The target is a carrier domain-containing protein from Paenibacillaceae, possibly one domain of it: MGAGDVNSMVKQTLAQLLAMHADQISDQDELYENLGIDSSTVVTLLLDLELACSVEFDMEALQPEHLATVGSLAEYIRELQSAQIEREG

The starting binder is a nanobody (VHH) of 116 residues: EVQLVESGGGLVQAGGSLRLFCAASGFTASDYDVAWLRQAPGKRREWVALIWSDGTLEYADSVKDRFTISRDNAKNTVSLQMNSLKPEDTAIYFCARISRTDPILWGQGTQVTVSS

Predicted starting complex, target first:
């Protein structure tokens, strides 16, 4: 699972959730300010990403900065995938 | 320490009612948006009801008119009143505290089973 794959999965998941096209979404887009994510959608987004990216979020360790932009969320998921592989290895 | 603890789950016959509670510790529930979600066997978790910090309420279409979310500030709890229950409402129910500035906090879940 390469870095570009995670960014694409985040954009596809956002596109489905927000009824947008994935190529309208940039890594620099702010989830709340640019894309309009709110409390009714943020939890659904995280649950959808757990499935799409095969990770388990530690919701108590998840920080607001992880949810700042598309890019920061993708980076956090890559960190989780790396930690998950080490545990299984 | 901050935590959410769900309670009130159980077995109930179709058409019955049940009230779930989400008890908040270490923070004031009315300062946050609080949601109820559920996960049925073999399905992904889905959003059910939300109370915004300002008191605004929102429901998923599947439970609208049957479920009522409310908050008791004196007890620091958020409740979900579930009426006219159906077997398809069978799930583990979770509450979550949501904020743009604080980490999202989840409860452990409480089982609701609706028998026909």
């Amino acid at each position: 699972m390469g870095a570009g794959d995670v960014n694409s999965m985040v954009k596809q998941t956002l596109a489905q959730l927000l009824a947008m096209h994935a190529d309208q979404i940039s890594d620099q887009d702010e989830l709340y300010e640019n894309l309009g994510i709110d409390s009714s959608t943020v939890v659904t987004l995280l649950l959808d990403l757990e499935l799409a990216c095969s990770v388990e979020f530690d919701m108590e360790a998840l920080q607001p900065e992880h949810l700042a932009t598309v890019g920061s969320l993708a980076e956090y998921i890559r960190e989780l995938q790396s930690a998950q592989i080490e545990r299984e290895g | 320490e901050v935590q959410l603890v769900e309670s009130g789950g159980g077995l109930v016959q179709a058409g019955g009612s049940l009230r779930l509670f989400c008890a908040a510790s270490g923070f004031t529930a009315s300062d946050y948006d609080v949601a109820w979600l559920r996960q049925a066997p073999g399905k992904r978790r889905e959003w059910v009801a939300l109370i915004w910090s300002d008191g605004t309420l929102e429901y998923a279409d599947s439970v609208k008119d049957r479920f009522t979310i409310s908050r008791d500030n004196a007890k620091n709890t958020v409740s979900l009143q579930m009426n006219s229950l159906k077997p398809e409402d069978t799930a583990i129910y979770f509450c979550a505290r949501i904020s743009r500035t604080d980490p999202i906090l989840w409860g452990q879940g409480t089982q609701v089973t609706v028998s026909s």

The site is largely helical. It runs from a polar edge at target Asp38, Ser39 and Ser40, across the hydrophobic Val43, Leu46 and Leu47, to the stretch from Met59 to Leu67, with Tyr32 alongside. Numbering is sequential along each chain and follows no antibody scheme.

All structures and binding changes here are computed by a model, and none is measured. Each round makes one or two swaps in the running best, and swapped residues always belong to the binder.

Round 1 swaps Asp33 to Tyr in CDR1 and Pro103 to Leu in CDR3. Asp33 hydrogen-bonds to target Ser39, while Pro103 grazes target Leu62, Gln63 and Pro64. The variant is predicted to bind far more weakly and is dropped. It cannot be placed reliably on the target, so a lost hydrogen bond or a loosened loop is only a guess at the cause.

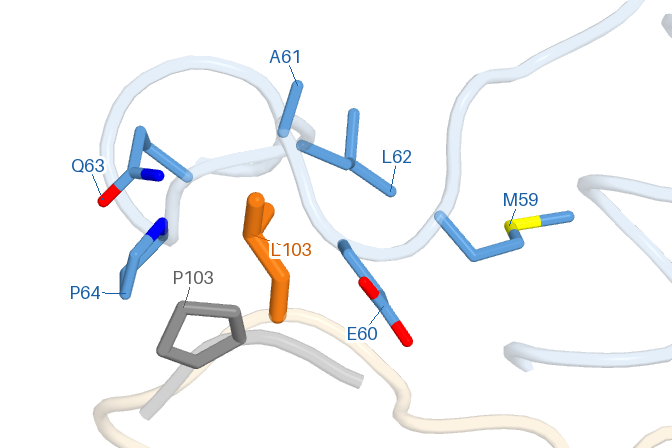
Pro103 to Leu, overlaid on the earlier pose near target Met59 to Pro64, with the old side chain gray, the new one orange and target residues blue. These views use one predicted model apiece and draw its polar contacts as dashes; only those that persist from model to model count as bonds in the text.

Round 2 changes Leu50 to Tyr in CDR2 and Leu105 to Val in CDR3. Leu50 rests against target Ser39 and Ser40, and Leu105 has no lasting contact. This is a poorer predicted binder, so the starting design stays. The pose is uncertain, though a tyrosine ring may fit badly against the serines.

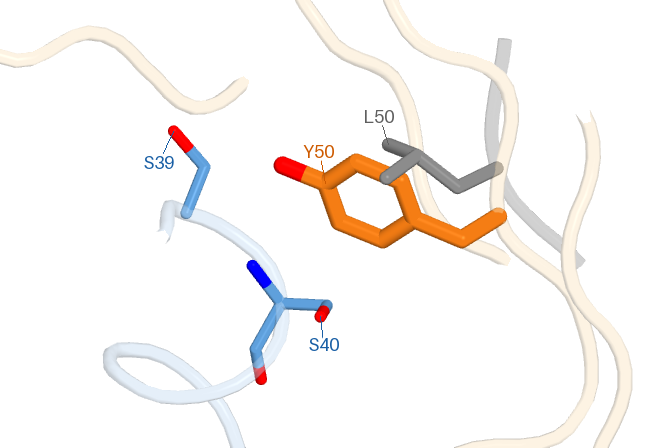
Leu50 to Tyr beside target Ser39 and Ser40.

Round 3 swaps Trp52 to Tyr in CDR2 and Ile104 to Met in CDR3. Trp52 lies against target Ser40, while Ile104 only just reaches target Leu46, Met59, Leu62 and Leu67. The pair is predicted to bind more tightly and becomes the running best. Met104 settles against target Val42, Leu46, Leu62 and Leu67, and Tyr52 skims the polar edge. Binder Trp47 gains contact with target Ser40 and a hydrogen bond to target Thr44, although binder Glu58 nears the like-charged target Asp38. Unbranched methionine plausibly reaches the hydrophobic patch better, but neither swap is tested alone.

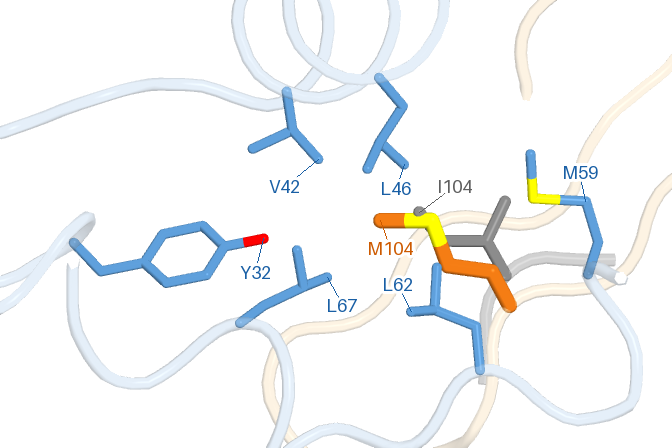
Ile104 to Met among target Tyr32, Val42, Leu46, Met59, Leu62 and Leu67.

Round 4 takes Tyr52 to Phe and, in CDR3, Arg100 to Pro. Tyr52 brushes the polar edge, whereas Arg100 leans on target Tyr32 and forms a salt bridge with target Glu33. The result is a poorer predicted binder and is set aside. Phe52 meets target Asp38 and Pro100 still meets target Tyr32, but the salt bridge is gone and binder Met104 leaves target Leu67. The missing charge or proline's constrained backbone could be responsible.

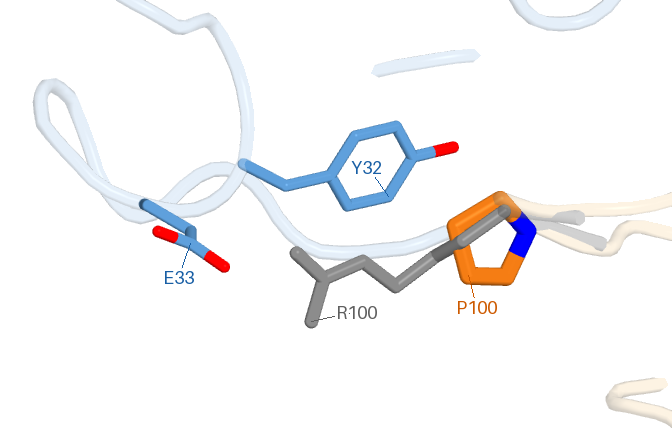
Arg100 to Pro beside target Tyr32 and Glu33.

Round 5 swaps Ser99 to Ile and Met104 to Phe, both in CDR3. Ser99 has only faint contact with target Tyr32, and Met104 sits on the hydrophobic patch. Predicted binding is tighter, and both swaps are carried forward. Ile99 makes a backbone hydrogen bond to target Tyr32 and nestles against target Leu62, Gln63, Pro64 and Leu67, while Phe104 covers target Val43, Leu46, Met59 and Leu62. Binder Tyr52 now rests on target Asp38, and binder Trp106 gains a backbone hydrogen bond to target Glu60. The wider nonpolar coverage probably outweighs losing the Arg100 salt bridge and the contact of binder Leu37 with target Val43.

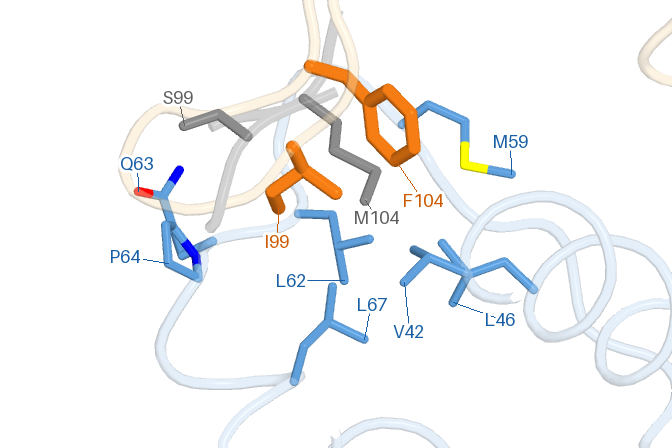
Ser99 to Ile and Met104 to Phe, with target Leu46, Met59, Leu62, Pro64 and Leu67.

Round 6 changes Val34 to Ile, at a CDR1 position with no regular partner on the target. Predicted binding is about the same, and Val34 stays. Isoleucine does not engage the target either, which likely explains the indifference.

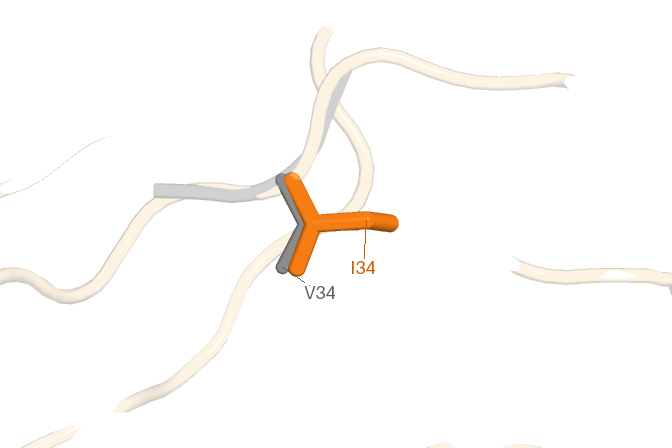
Val34 to Ile, with no target residue close enough to draw.

Round 7 swaps Arg100 to Gly and Thr101 to Met. Arg100 lies on target Tyr32, and Thr101 grazes target Pro64. This variant is a far poorer predicted binder and is discarded. Both new residues merely brush target Pro64, and binder Trp106 loses its hydrogen bond to target Glu60. Glycine gives up the tyrosine contact and may also leave CDR3 too flexible.

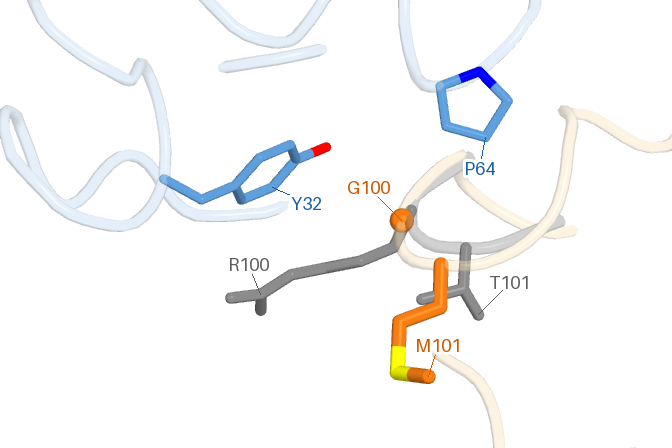
Arg100 to Gly and Thr101 to Met near target Tyr32 and Pro64.

Round 8 changes Ile99 to Val and Arg100 to Gln. Both old residues engage target Tyr32, and Ile99 also covers the surface around target Pro64. The design is predicted to bind much more weakly, so the running best stands. Gln100 keeps the tyrosine contact, but Val99 holds nothing steadily. Among other shifts, binder Arg44 loses its salt bridge to target Asp48, while binder Tyr52 gains a hydrogen bond to target Ser40. Valine may be too short to anchor the loop, though glutamine could share the blame.

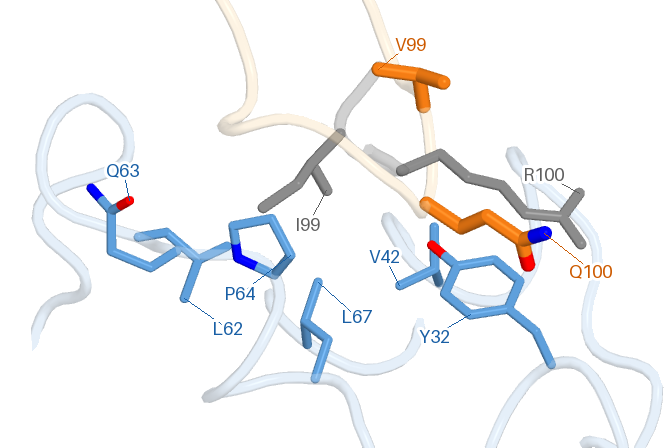
Ile99 to Val and Arg100 to Gln, with target Tyr32, Val42, Leu62, Gln63, Pro64 and Leu67.

Round 9 swaps Asp102 to Lys, reversing a CDR3 charge that lightly touches target Pro64. Predicted binding hardly moves, and the swap is not kept. Lys102 is just as peripheral, so charge seems to matter little here. Binder Pro103 closes onto target Pro64, while the Trp106 hydrogen bond to target Glu60 lapses.

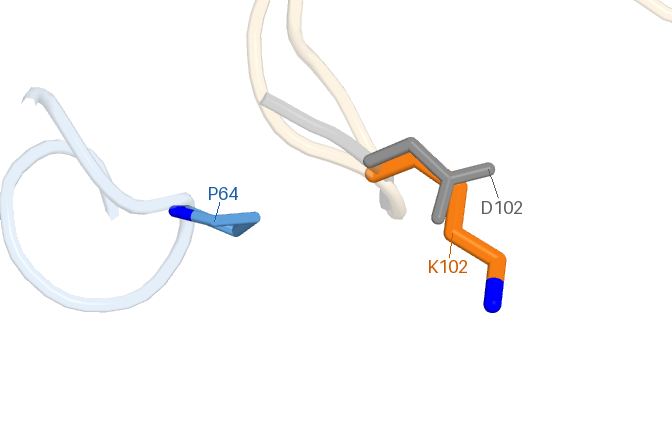
Asp102 to Lys beside target Pro64.

Round 10 takes Leu50 to Asn and Asp102 to Phe. Leu50 sits against target Ser39 and Ser40, and Asp102 is at the fringe of target Pro64. A far poorer predicted binder results and is dropped. With no dependable pose, contacts cannot explain it, but this round and round 2 together hint that leucine suits position 50.

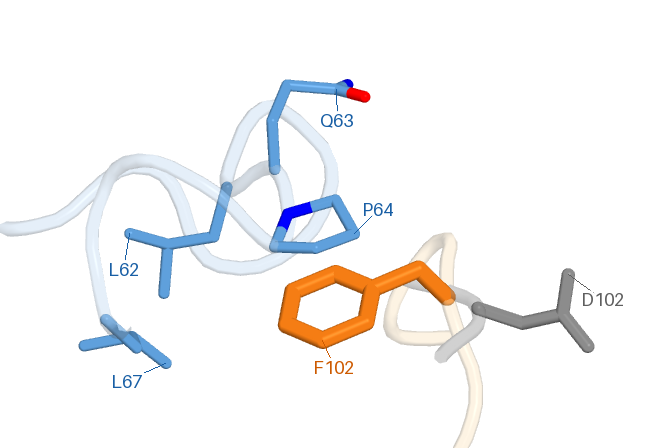
Asp102 to Phe near target Leu62, Gln63, Pro64 and Leu67.

Round 11 changes Thr56 to Ser in CDR2, where threonine makes no stable contact. The variant is predicted to bind about as tightly, and Thr56 remains. Binder Pro103 gains contact with target Pro64, but serine stays off the interface, where a methyl group presumably counts for little.

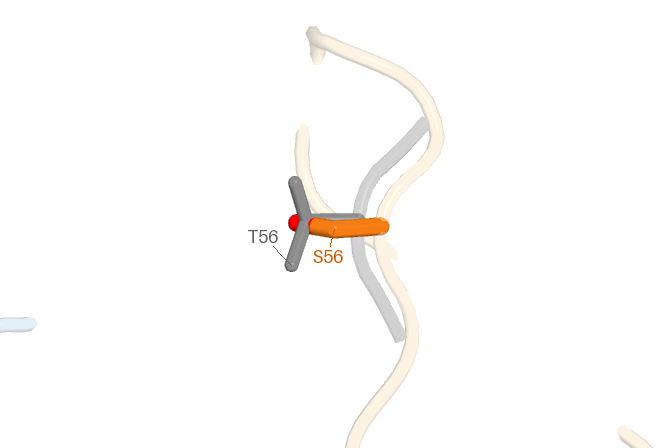
Thr56 to Ser, with no target residue within drawing range.

Round 12 swaps Arg100 to Lys and Thr101 to Arg. The old residues rest on target Tyr32 and skim target Pro64, respectively. Predicted binding is essentially unchanged, and neither swap is retained. The new residues repeat those contacts, suggesting that lysine's long chain can stand in for arginine's.

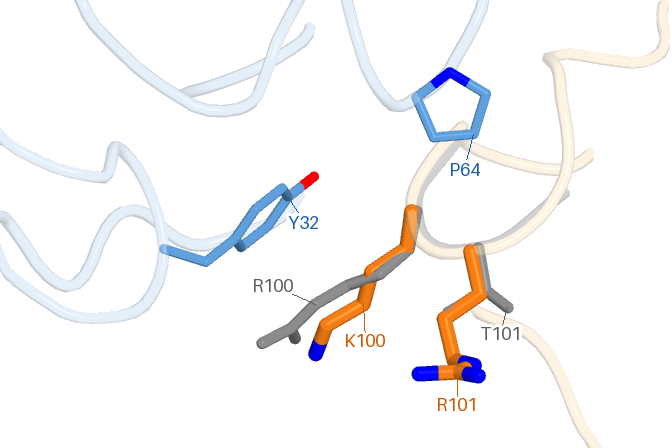
Arg100 to Lys and Thr101 to Arg near target Tyr32 and Pro64.

Round 13 changes Asp102 to Ile and Pro103 to Lys. Both graze target Pro64, and Pro103 also brushes target Glu60, Leu62 and Gln63. The pair is predicted to bind far more weakly and is left behind. Ile102 stays peripheral and Lys103 hydrogen-bonds to the backbone of target Glu60, but binder Ile99 comes away from target Leu62, Gln63 and Pro64. Proline may hold the loop in the shape that seats Ile99, which would also fit round 1.

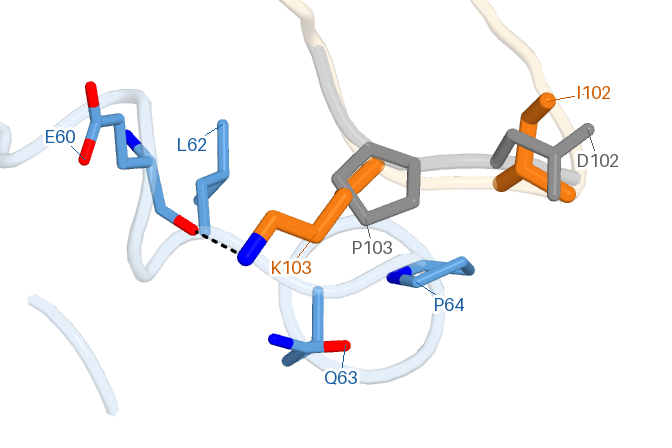
Asp102 to Ile and Pro103 to Lys, with target Glu60, Leu62, Gln63 and Pro64.

Round 14 swaps Leu105 to Val alone. In the running best, Leu105 has marginal contact with target Glu60. This is a better predicted binder and takes over as the running best. Val105 has no steady partner, but binder Arg44 gains contact with target Leu47, as does binder Pro103 with target Pro64. Binder Phe104 leaves target Val43, and the Trp106 hydrogen bond to target Glu60 is lost. These contacts give no clear explanation, so the effect may come through loop shape. The same swap features in round 2, which casts suspicion on Tyr50 there, although the surrounding sequence differs.

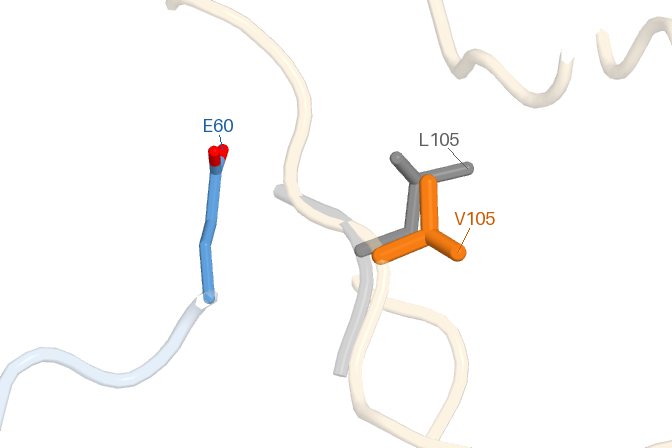
Leu105 to Val beside target Glu60.

Round 15 takes Ile99 to Ser and Arg100 to Met. Ile99 links target Tyr32 with the surface around target Pro64, and Arg100 leans on the same tyrosine. Predicted binding is weaker, so both swaps are discarded. Ser99 makes no lasting contact, while Met100 spreads over target Tyr32, Val42 and Leu67. Binder Arg44 lets go of target Leu47, and binder Tyr52 of target Asp38. Methionine may partly make up for the missing isoleucine.

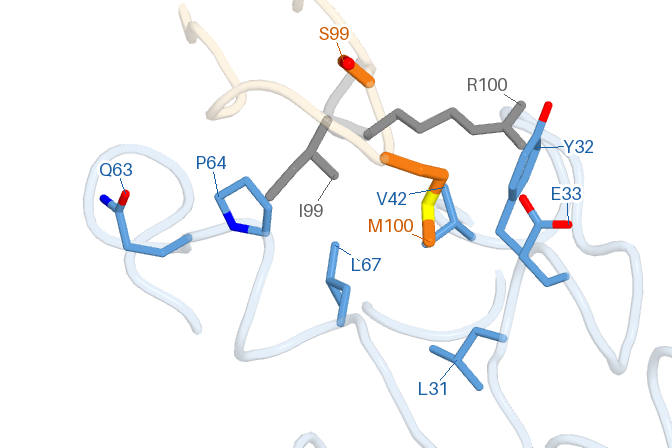
Ile99 to Ser and Arg100 to Met, with target Tyr32, Val42, Gln63, Pro64 and Leu67.

Round 16 changes Arg100 to Tyr and Thr101 to Tyr. Arg100 contacts target Tyr32, and Thr101 just reaches target Pro64. The variant is a comparable predicted binder, leaving the running best in place. The tyrosines make the same contacts, though binder Arg44 loses its packing against target Leu47. Position 100 apparently does not need a positive charge at this stage.

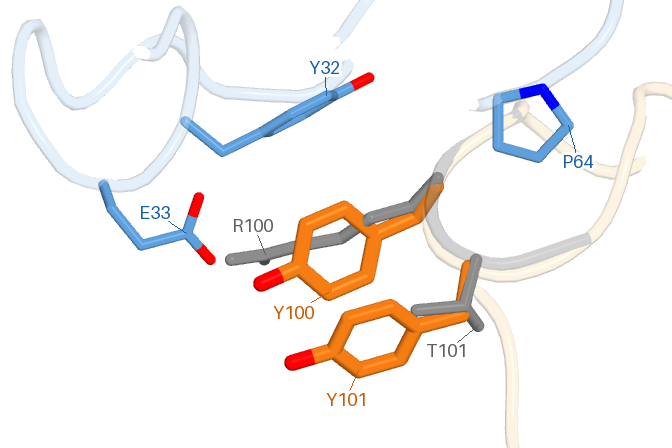
Arg100 to Tyr and Thr101 to Tyr near target Tyr32, Glu33 and Pro64.

Round 17 swaps Glu58 to His in CDR2 and Ile98 to Val in CDR3. Glu58 hydrogen-bonds to target Ser40 close to the negative target Asp38, and Ile98 lies against target Ser39 and Val43. The design is predicted to bind more weakly and is not kept. His58 only grazes target Ser40, while Val98 retains isoleucine's partners. Losing the hydrogen bond or some nonpolar bulk may cost more than easing the charge repulsion returns.

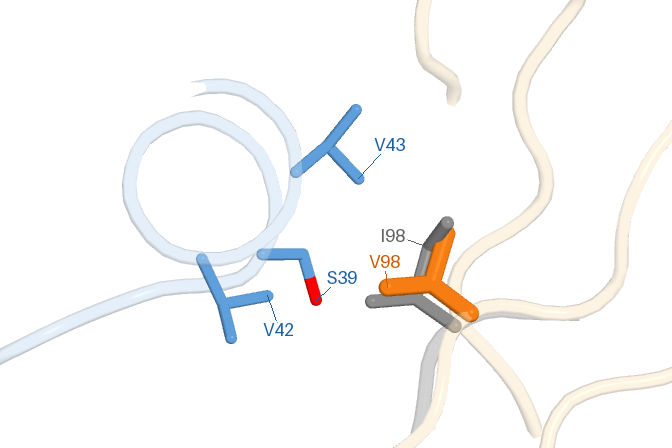
Ile98 to Val beside target Ser39, Val42 and Val43.

Round 18 changes only Arg100 to Trp, at the contact with target Tyr32. It gives a far poorer predicted binder, and Arg100 stays. Trp100 reaches target Leu31, Tyr32, Ile37, Val42 and Leu67, but binder Ile99 loses its backbone hydrogen bond to target Tyr32 and its hold on target Leu62 and Gln63. The bulky indole seems to win its contacts by displacing its neighbor.

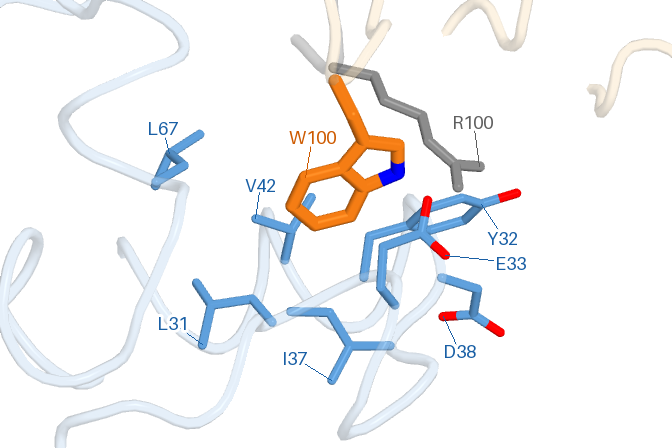
Arg100 to Trp among target Leu31, Tyr32, Ile37, Val42 and Leu67.

The best design overall comes from round 14 and is predicted to bind far more tightly than the start, with a confidently modelled interface. It carries Trp52 to Tyr, Ser99 to Ile, Ile104 to Phe (by way of Met) and Leu105 to Val.

Its sequence is: EVQLVESGGGLVQAGGSLRLFCAASGFTASDYDVAWLRQAPGKRREWVALIYSDGTLEYADSVKDRFTISRDNAKNTVSLQMNSLKPEDTAIYFCARIIRTDPFVWGQGTQVTVSS

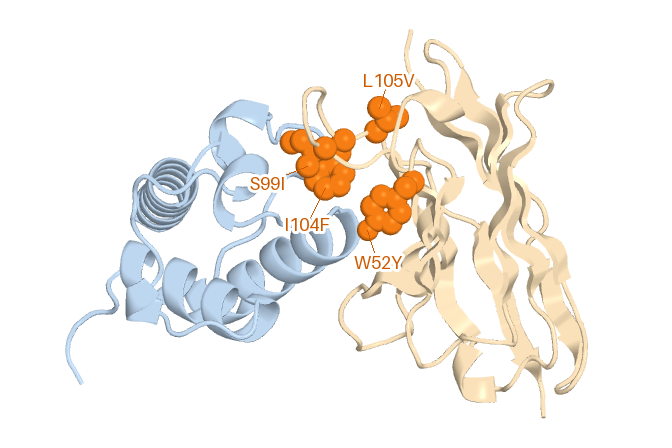
The whole final complex, with the target pale blue, the binder pale orange and side chains that differ from the start as orange spheres.

Against this target, the predictions favor a CDR3 that spreads hydrophobic side chains across the site. That means isoleucine at 99, against target Leu62 to Pro64 and Leu67 with its backbone bonded to target Tyr32, and a large nonpolar residue such as phenylalanine at 104, over target Leu46, Met59 and Leu62. Proline at 103 and valine at 105 appear to support this arrangement. Position 100 seems to need a side chain that rests on target Tyr32 without disturbing Ile99, and arginine, lysine and tyrosine all serve.

Around target Ser39 and Ser40, the favored design keeps hydrogen bonds from binder Asp33 and Glu58 and aliphatic contacts from binder Leu50 and Ile98, though these positions are only tested in paired swaps. Binder Tyr52 and the framework's Arg44, Trp47 and Trp106 complete the interface, while positions 34, 56, 101 and 102 show some tolerance. The predictions argue against tryptophan at 100 and, less directly, against glycine or proline there, a smaller residue at 99, or replacing Leu50 or Pro103. They especially disfavor new contacts that come at the cost of unseating Ile99.